Recognition of ThiS by an antibody Fv

A protein surface that mixes charged, polar and hydrophobic groups poses a difficult problem: a binder must cover the nonpolar patches while replacing the water that it strips from the polar ones. The site studied here, on the thiamine biosynthesis protein ThiS from Synergistota, presented such a mixture across its helices, strands and loops. All structures were modelled, and every statement about binding is a computer prediction from the modelled interface, not a measurement.

Target sequence: MIRLKIRPEYADLYGVDESSVLMPSAGETIRDYVVRSGIGKEENILPVVNNRTKPWNYSFSEGDVLEIYPMAASG

Starting Fv: VH: QVQLQQSGAELVKPGASVKLSCKASGYDFTDDLANWVRQRPEQGLEWIGWIEPDTGAIQYNEKFKGKATLTTDTSSSTAYMQLSRLTSEDSAVYFCARLDLESNTYYWGQGTLVTVSA VL: DIVMTQSPATLSVTPGDRVSLSCRASQSINDNLHWYQQKSHESPRLLIKYADELLSGIPSRFSGSGSGSDFTLSINSVEPEDVGVYYCQNDFMGLITFGAGTKLELK

This is the structural model for those sequences.
């Protein structure tokens, strides 16, 4: 099982929370998850897995904790 | 293996703008966060911001919003920082520091000296 | 903003001394704490990442400990080459702050 945590700062900005999005699955990449989940756009997200920022092609392992932090998009 | 090469020293007048560069080699530039850090004479390290080339996402230190503008050119593996409306307080060494997202390790460039003088 | 407070500001030591440098965060930052050494006219050199992970090529006399808000860099037998300024760096939530540094000097 992959745990999902959406930071309140992100939730407030974009109007989402853990109950309003699809959950991540083991073996899936962060990018593929974000595309399907309803959680938002990747340029607005800093993805953190187990307290480490991970590349977008990182594949989830069983027991991972995905945290979603807000980001400013570049102009 | 990993090399960050920063552009050469700048001597500029107050009110001018300067664009600094940081070219990465030995890594996939899109899998990192390109940070910029200022160190004024006899002072500590100040984080300016970072840019993620893969997504275009940017995080600024609030102190530097409006002063610094971060961009990248992924085809040349180069991160850029433009500093605008320079004053003597902007005279400093500016470092780029790359966070490799696969190893979670920071690599540092050699720094660029910017001197603002009338 | 998360404030990183380093102490002492300056530490004067004799080679062979065991020393500890303190870094305190104004809130919990988990283990998102990194230690650097900066020698005169050089770029910062990463010594320890994530509180206690020693970088390859860094002498084993360096070690880090702590989590949450209180962190320590230890040098178990100071060498003359260890002179310099030591910075701690936070990157919790992708927001970076540095401590003001501890200057390590020889008597």
């Amino acid at each position: 099982m992959i745990r999902l945590k959406i930071r309140p700062e992100y939730a407030d900005l974009y109007g989402v929370d853990e109950s309003s999005v699809l959950m991540p699955s083991a073996g899936e990449t962060i990018r593929d998850y974000v595309v399907r989940s309803g959680i938002g756009k990747e340029e607005n997200i800093l993805p953190v897995v187990n307290n480490r920022t991970k590349p977008w092609n990182y594949s989830f392992s069983e027991g991972d904790v995905l945290e979603i932090y807000p980001m400013a998009a570049s102009g | 293996q990993v090399q960050l090469q920063q552009s050469g020293a700048e001597l500029v007048k107050p009110g001018a703008s300067v664009k600094l560069s940081c070219k990465a080699s030995g890594y996939d530039f899109t899998d990192d966060l390109a940070n910029w850090v200022r160190q004024r004479p006899e002072q500590g390290l100040e984080w300016i911001g970072w840019i993620e080339p893969d997504t275009g996402a940017i995080q600024y230190n609030e102190k530097f919003k409006g002063k610094a503008t971060l961009t990248t050119d992924t085809s040349s593996s180069t991160a850029y920082m433009q500093l605008s409306r320079l004053t003597s307080e902007d005279s400093a060494v500016y470092f780029c520091a790359r966070l490799d997202l696969e190893s979670n390790t920071y690599y540092w460039g050699q720094g660029t000296l910017v001197t603002v003088s009338a | 903003d998360i404030v990183m407070t380093q102490s002492p500001a300056t530490l004067s030591v004799t080679p062979g001394d065991r020393v500890s440098l303190s870094c305190r965060a104004s809130q919990s930052i988990n283990d998102n704490l990194h230690w650097y050494q900066q020698k005169s006219h050089e770029s910062p050199r990463l010594l320890i990442k994530y509180a206690d992970e020693l970088l390859s090529g860094i002498p084993s006399r360096f070690s880090g400990s702590g989590s949450g808000s209180d962190f320590t860099l230890s040098i178990n037998s100071v060498e003359p080459e260890d002179v310099g300024v030591y910075y701690c760096q936070n990157d919790f939530m992708g927001l970076i702050t540095f401590g003001a540094g501890t200057k390590l000097e020889l008597k």

Binder residues are marked HC (heavy chain) or LC (light chain), and unmarked residues belong to the target. Numbering is sequential along each chain.

In the starting model, LC D31 and LC E53 formed salt bridges with R52, while LC Y50 and HC N104 lay against it. HC L101 covered the loop from T53 to P55, and HC W50 rested on L46 and M71. Each design was made from the running best, initially this Fv, and compared with it.

1. The first design changed D to K at LC position 31, in CDR-L1, where the aspartate paired with R52. The substitution was expected to hurt binding severely. No reliable pose emerged, plausibly because a salt bridge had given way to two neighbouring positive charges.

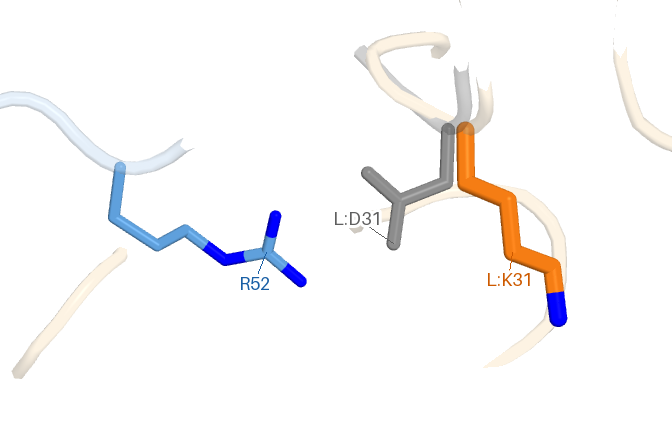
LC D to K at position 31, overlaid on the earlier pose near R52, with the old side chain gray, the new one orange and target residues blue. In every panel, a dashed line is a polar contact in that particular model; a bond that most other predictions lack is treated as absent in the text.

2. In CDR-L3, G to D at LC position 94 replaced a residue that only grazed L46. This was predicted to hurt badly, and the model could not place the Fv with confidence. A carboxylate beside leucine may have lost water without gaining a partner, or the loop may have needed the conformational freedom of glycine.

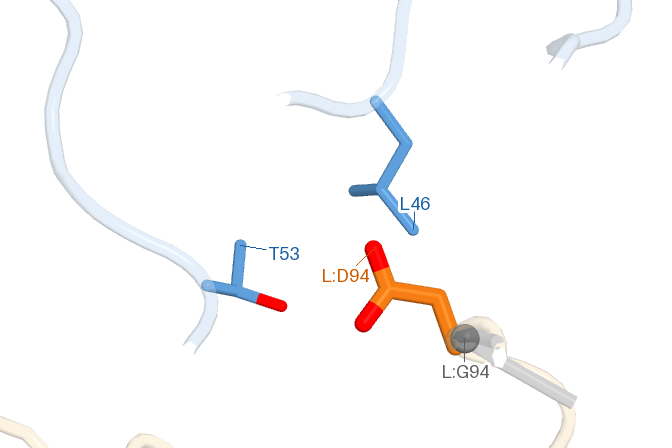
LC G to D at position 94, overlaid on the earlier pose near L46 and T53.

3. This design combined E to A at HC position 52, in CDR-H2, with L to F at HC position 101, in CDR-H3. The glutamate had brushed W56, and the leucine had covered T53, K54 and P55. Together they were expected to hurt greatly. The pose became uncertain; phenylalanine may have fitted the loop poorly, but the two effects could not be separated.

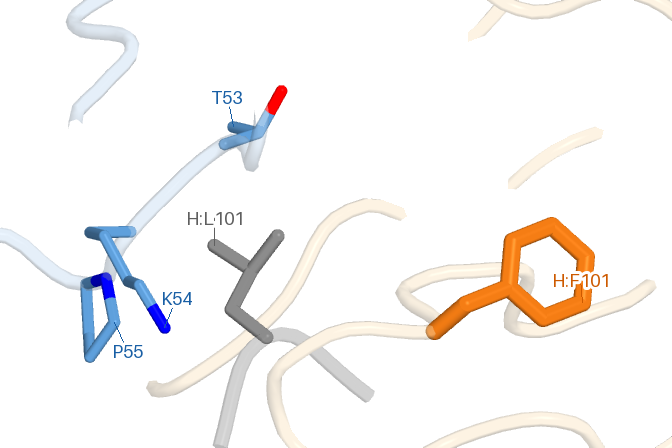
HC L to F at position 101, overlaid on the earlier pose beside T53, K54 and P55.

4. A to H at HC position 57, in CDR-H2, was paired with N to Q at HC position 104, in CDR-H3. The alanine had scarcely reached M71, while the asparagine lay against R52 and hydrogen-bonded to the T53 backbone. The pair was expected to help greatly, and the design became the running best. HC Q104 kept both contacts, and HC H57 packed against E42 and E43. An imidazole can suit such acidic neighbours, although this comparison alone could not assign the credit.

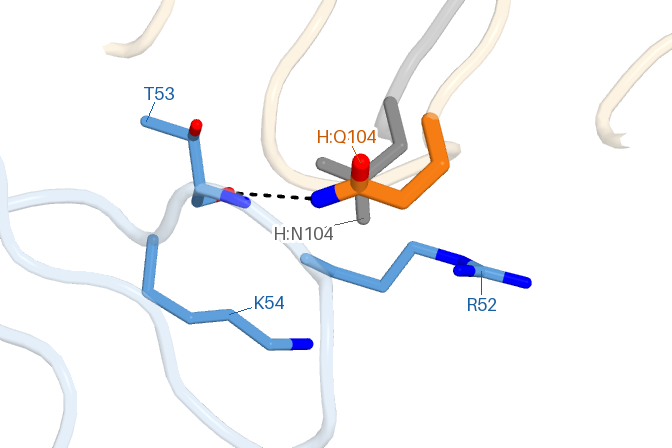
HC N to Q at position 104, with R52, T53 and K54.

5. The aspartate replaced by D to Y at HC position 54, in CDR-H2, had formed a salt bridge with R31. Predicted binding was essentially unchanged, and the substitution was not kept. Tyrosine hydrogen-bonded to R31 and lay against both it and W56, apparently a fair exchange for the ion pair.

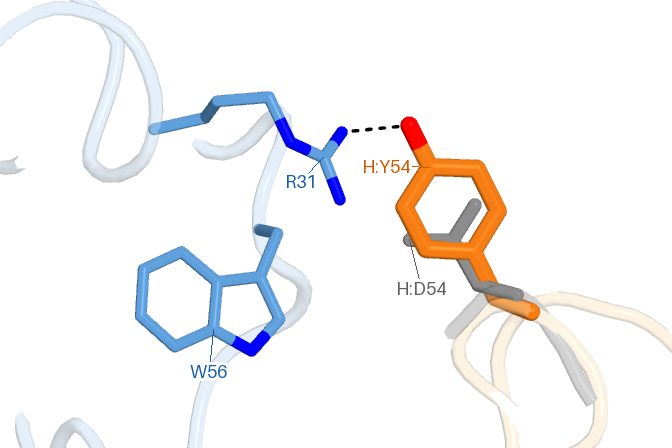
HC D to Y at position 54, with R31 and W56.

6. D to V at LC position 31 put a small hydrophobic group in place of the aspartate that paired with R52. It was expected to hurt. The Fv adopted a different pose, with the valine against K41. Since valine introduced no charge repulsion, the result suggested that the salt bridge itself helped to orient the binder.

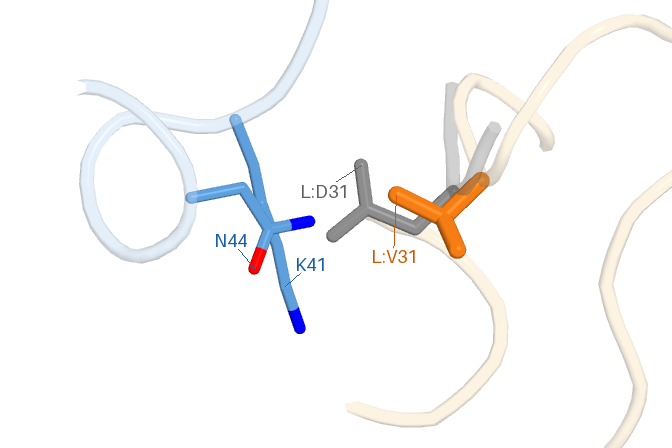
LC D to V at position 31, with the old binder overlaid on the new pose near K41 and N44.

7. Two substitutions came together: Q to L at HC position 59, in CDR-H2, and M to I at LC position 93, in CDR-L3. The glutamine had touched M71 and A72 and hydrogen-bonded to the A72 backbone; the methionine had rested on Y69. The combination was predicted to hurt considerably. HC L59 retained only its packing on A72, and although LC I93 still met Y69, LC F92 no longer did. Leucine cannot replace an amide's hydrogen bond, but either substitution could have caused the decline.

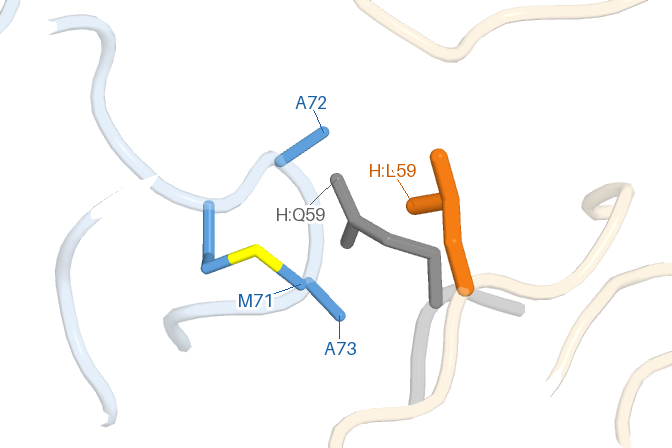
HC Q to L at position 59, with M71, A72 and A73.

8. Q to N at HC position 104 restored the original residue, shortening a side chain that touched R52 and bonded to the T53 backbone. The change was expected neither to help nor to hurt, and glutamine stayed. Asparagine still lay against R52, though without the hydrogen bond. Because this design differed from the start only by HC H57, the histidine appeared responsible for the gain in design 4.

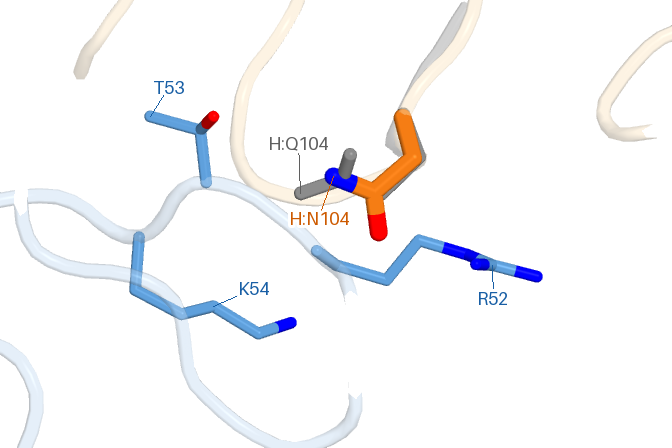
HC Q to N at position 104, with R52, T53 and K54.

9. This design joined W to H at HC position 50, in CDR-H2, to G to P at LC position 94. The tryptophan had covered L46 and M71, and the glycine had grazed L46. The model indicated that the pair would hurt severely. In a shifted pose, HC H50 made no lasting contact, LC P94 only brushed L46, M71 and A72, and HC Q59 lost its backbone hydrogen bond. LC N32 gained a bond to the N51 backbone and LC M93 reached L46, evidently without compensating. Loss of the large indole, restriction of the loop, or both could have been responsible.

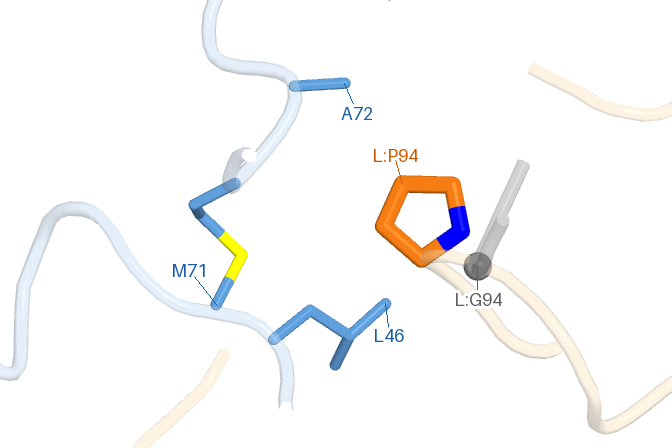
LC G to P at position 94, with L46, M71 and A72.

10. P to A at HC position 53 altered a CDR-H2 residue with no persistent target contact. It was expected to help, and this design became the running best. Alanine made no lasting contact either, so contacts did not explain the gain. Removing the proline ring may have let the loop settle more favorably.

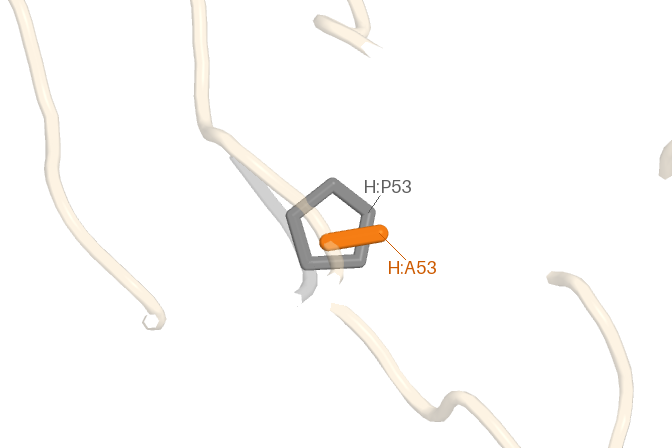
HC P to A at position 53, with no target residue close enough to be drawn.

11. L to Y at HC position 101 accompanied D to E at LC position 31. The leucine had rested on T53 and P55, and the aspartate had paired with R52. These substitutions were expected to hurt markedly. HC Y101 covered T53, K54 and P55, but LC E31 lost the salt bridge and merely brushed N51. Keeping the charge had not preserved the ion pair here, perhaps because glutamate was too long or the tyrosine disturbed the fit.

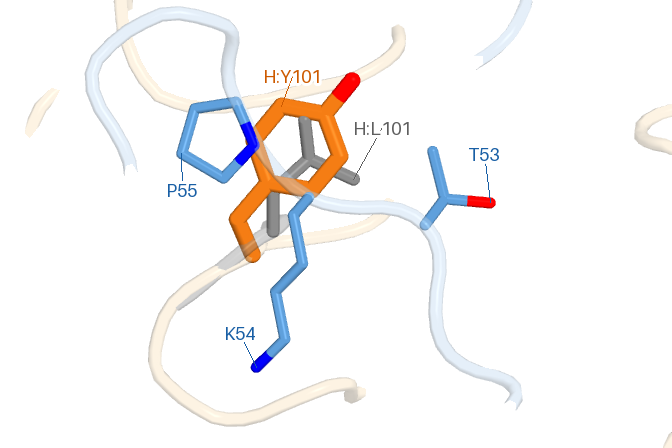
HC L to Y at position 101, with T53, K54 and P55.

12. With E to M at HC position 52, a neutral, flexible chain replaced the glutamate at the edge of W56. The predicted effect was negligible, and the running best stood. Methionine packed more fully against W56 to no evident benefit, suggesting that neither this added contact nor the original charge was decisive.

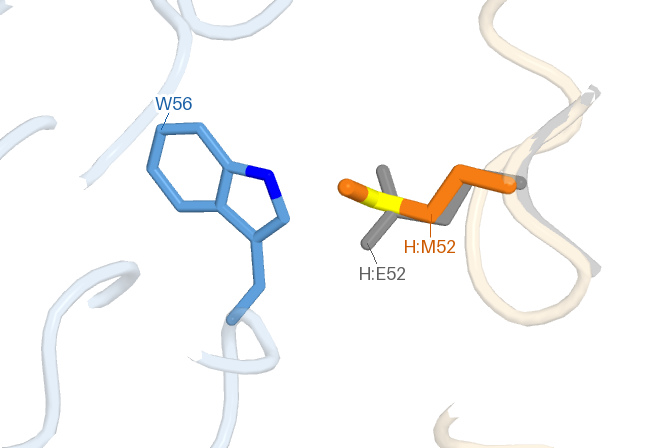
HC E to M at position 52, with W56.

13. D to W at LC position 31 exchanged the acidic partner of R52 for a large aromatic group. This was expected to hurt substantially. The Fv took a different pose, with tryptophan against Y14, K41 and N44. As with valine, packing elsewhere seemed a poor replacement for the salt bridge.

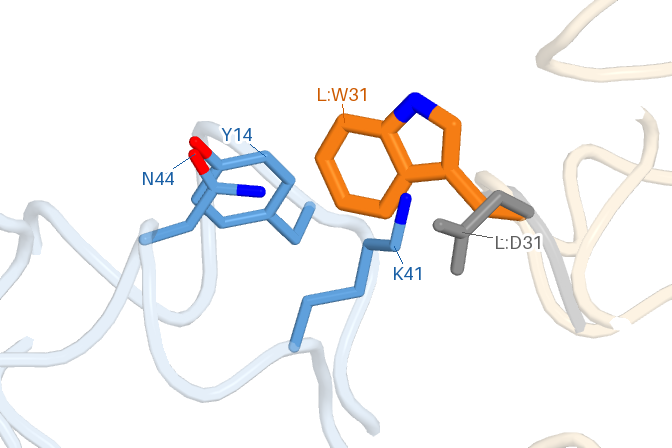
LC D to W at position 31, with the old binder overlaid on the new pose near Y14, K41 and N44.

14. L to I at HC position 101 replaced the leucine on T53 and P55 with its isomer. The substitution was predicted to hurt badly, and no dependable pose was found. With size and hydrophobicity conserved, branching nearer the backbone probably spoiled the fit or the loop conformation. A need for leucine's particular shape was also consistent with designs 3 and 11.

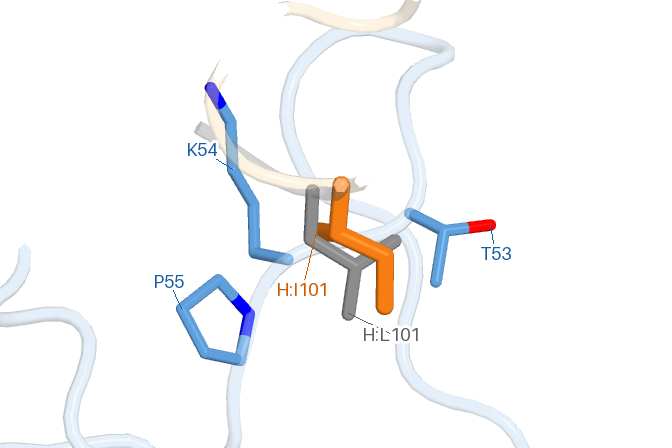
HC L to I at position 101, with T53, K54 and P55.

15. T to S at HC position 55, in CDR-H2, was combined with N to D at LC position 32, in CDR-L1. The threonine had lain against W56, and the asparagine had just reached N51. The pair was expected to hurt greatly, and the binding mode became uncertain. Serine lacked a methyl group for packing, and aspartate lacked the amide's hydrogen-bond donor; either loss might have mattered.

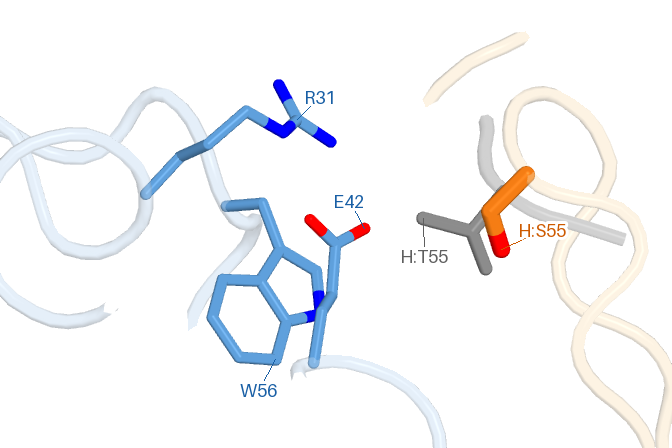
HC T to S at position 55, overlaid on the earlier pose near R31, E42 and W56.

16. E to L at HC position 52 again replaced the glutamate that brushed W56. It was expected to hurt. Leucine made only slight contact with W56, and HC T55 lost its packing on that ring. Since methionine had been tolerated, the branched shape was a likelier cause than the loss of charge.

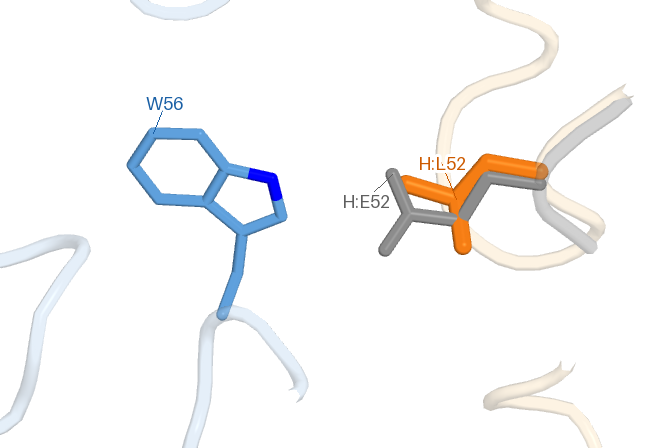
HC E to L at position 52, with W56.

17. This design paired D to T at HC position 28, in CDR-H1, with M to G at LC position 93. The aspartate had made no stable target contact, whereas the methionine had packed against E9 and Y69. Together the substitutions were expected to help, giving a new running best. HC T28 remained out of contact, and LC G93 only skimmed L46 and Y69. Elsewhere, LC N30 packed against N51 and hydrogen-bonded to it, LC N32 bonded to its backbone, and HC D54 lost its salt bridge with R31. Removing the methionine may have let the light chain settle against N51, but neither substitution was tested alone.

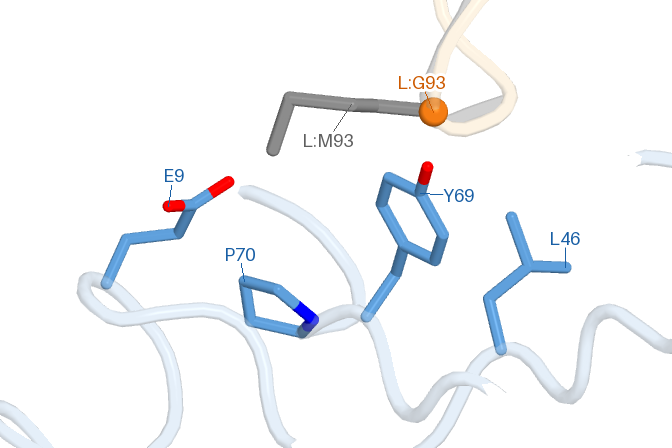
LC M to G at position 93, with E9, L46, Y69 and P70.

Design 17 was the best overall, with a confidently modelled interface and predicted binding far better than that of the start. It carried HC T28, HC A53, HC H57, HC Q104 and LC G93.

Final Fv: VH: QVQLQQSGAELVKPGASVKLSCKASGYTFTDDLANWVRQRPEQGLEWIGWIEADTGHIQYNEKFKGKATLTTDTSSSTAYMQLSRLTSEDSAVYFCARLDLESQTYYWGQGTLVTVSA VL: DIVMTQSPATLSVTPGDRVSLSCRASQSINDNLHWYQQKSHESPRLLIKYADELLSGIPSRFSGSGSGSDFTLSINSVEPEDVGVYYCQNDFGGLITFGAGTKLELK

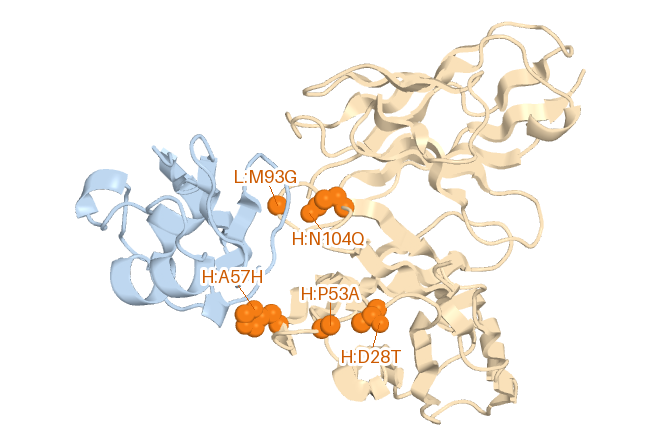
The final complex, with the target pale blue, the binder pale orange and side chains that differed from the start shown as orange spheres.

The predictions favored a binder that surrounded R52, with carboxylates at LC D31 and LC E53, an aromatic ring at LC Y50, and either glutamine or asparagine at HC position 104. They also favored leucine at HC position 101, over T53 and P55, and histidine at HC position 57, against E42 and E43. The best model further used HC W50 on L46 and M71, LC F92 on R7 and Y69, and amides at HC Q59, LC N30 and LC N32 to hydrogen-bond with A72 and N51, although none of these was varied alone. Small residues at HC position 53 and LC positions 93 and 94 accompanied that fit, while the salt bridge to R31 appeared dispensable.

The changes to avoid, on these predictions, were loss of the aspartate at LC position 31, isoleucine at HC position 101, leucine at HC position 52 and aspartate at LC position 94 beside L46. Aromatic residues at HC position 101 were also suspect, though tested only in pairs. Across the site, the models favored matched shape and well-placed polar groups over added hydrophobic bulk.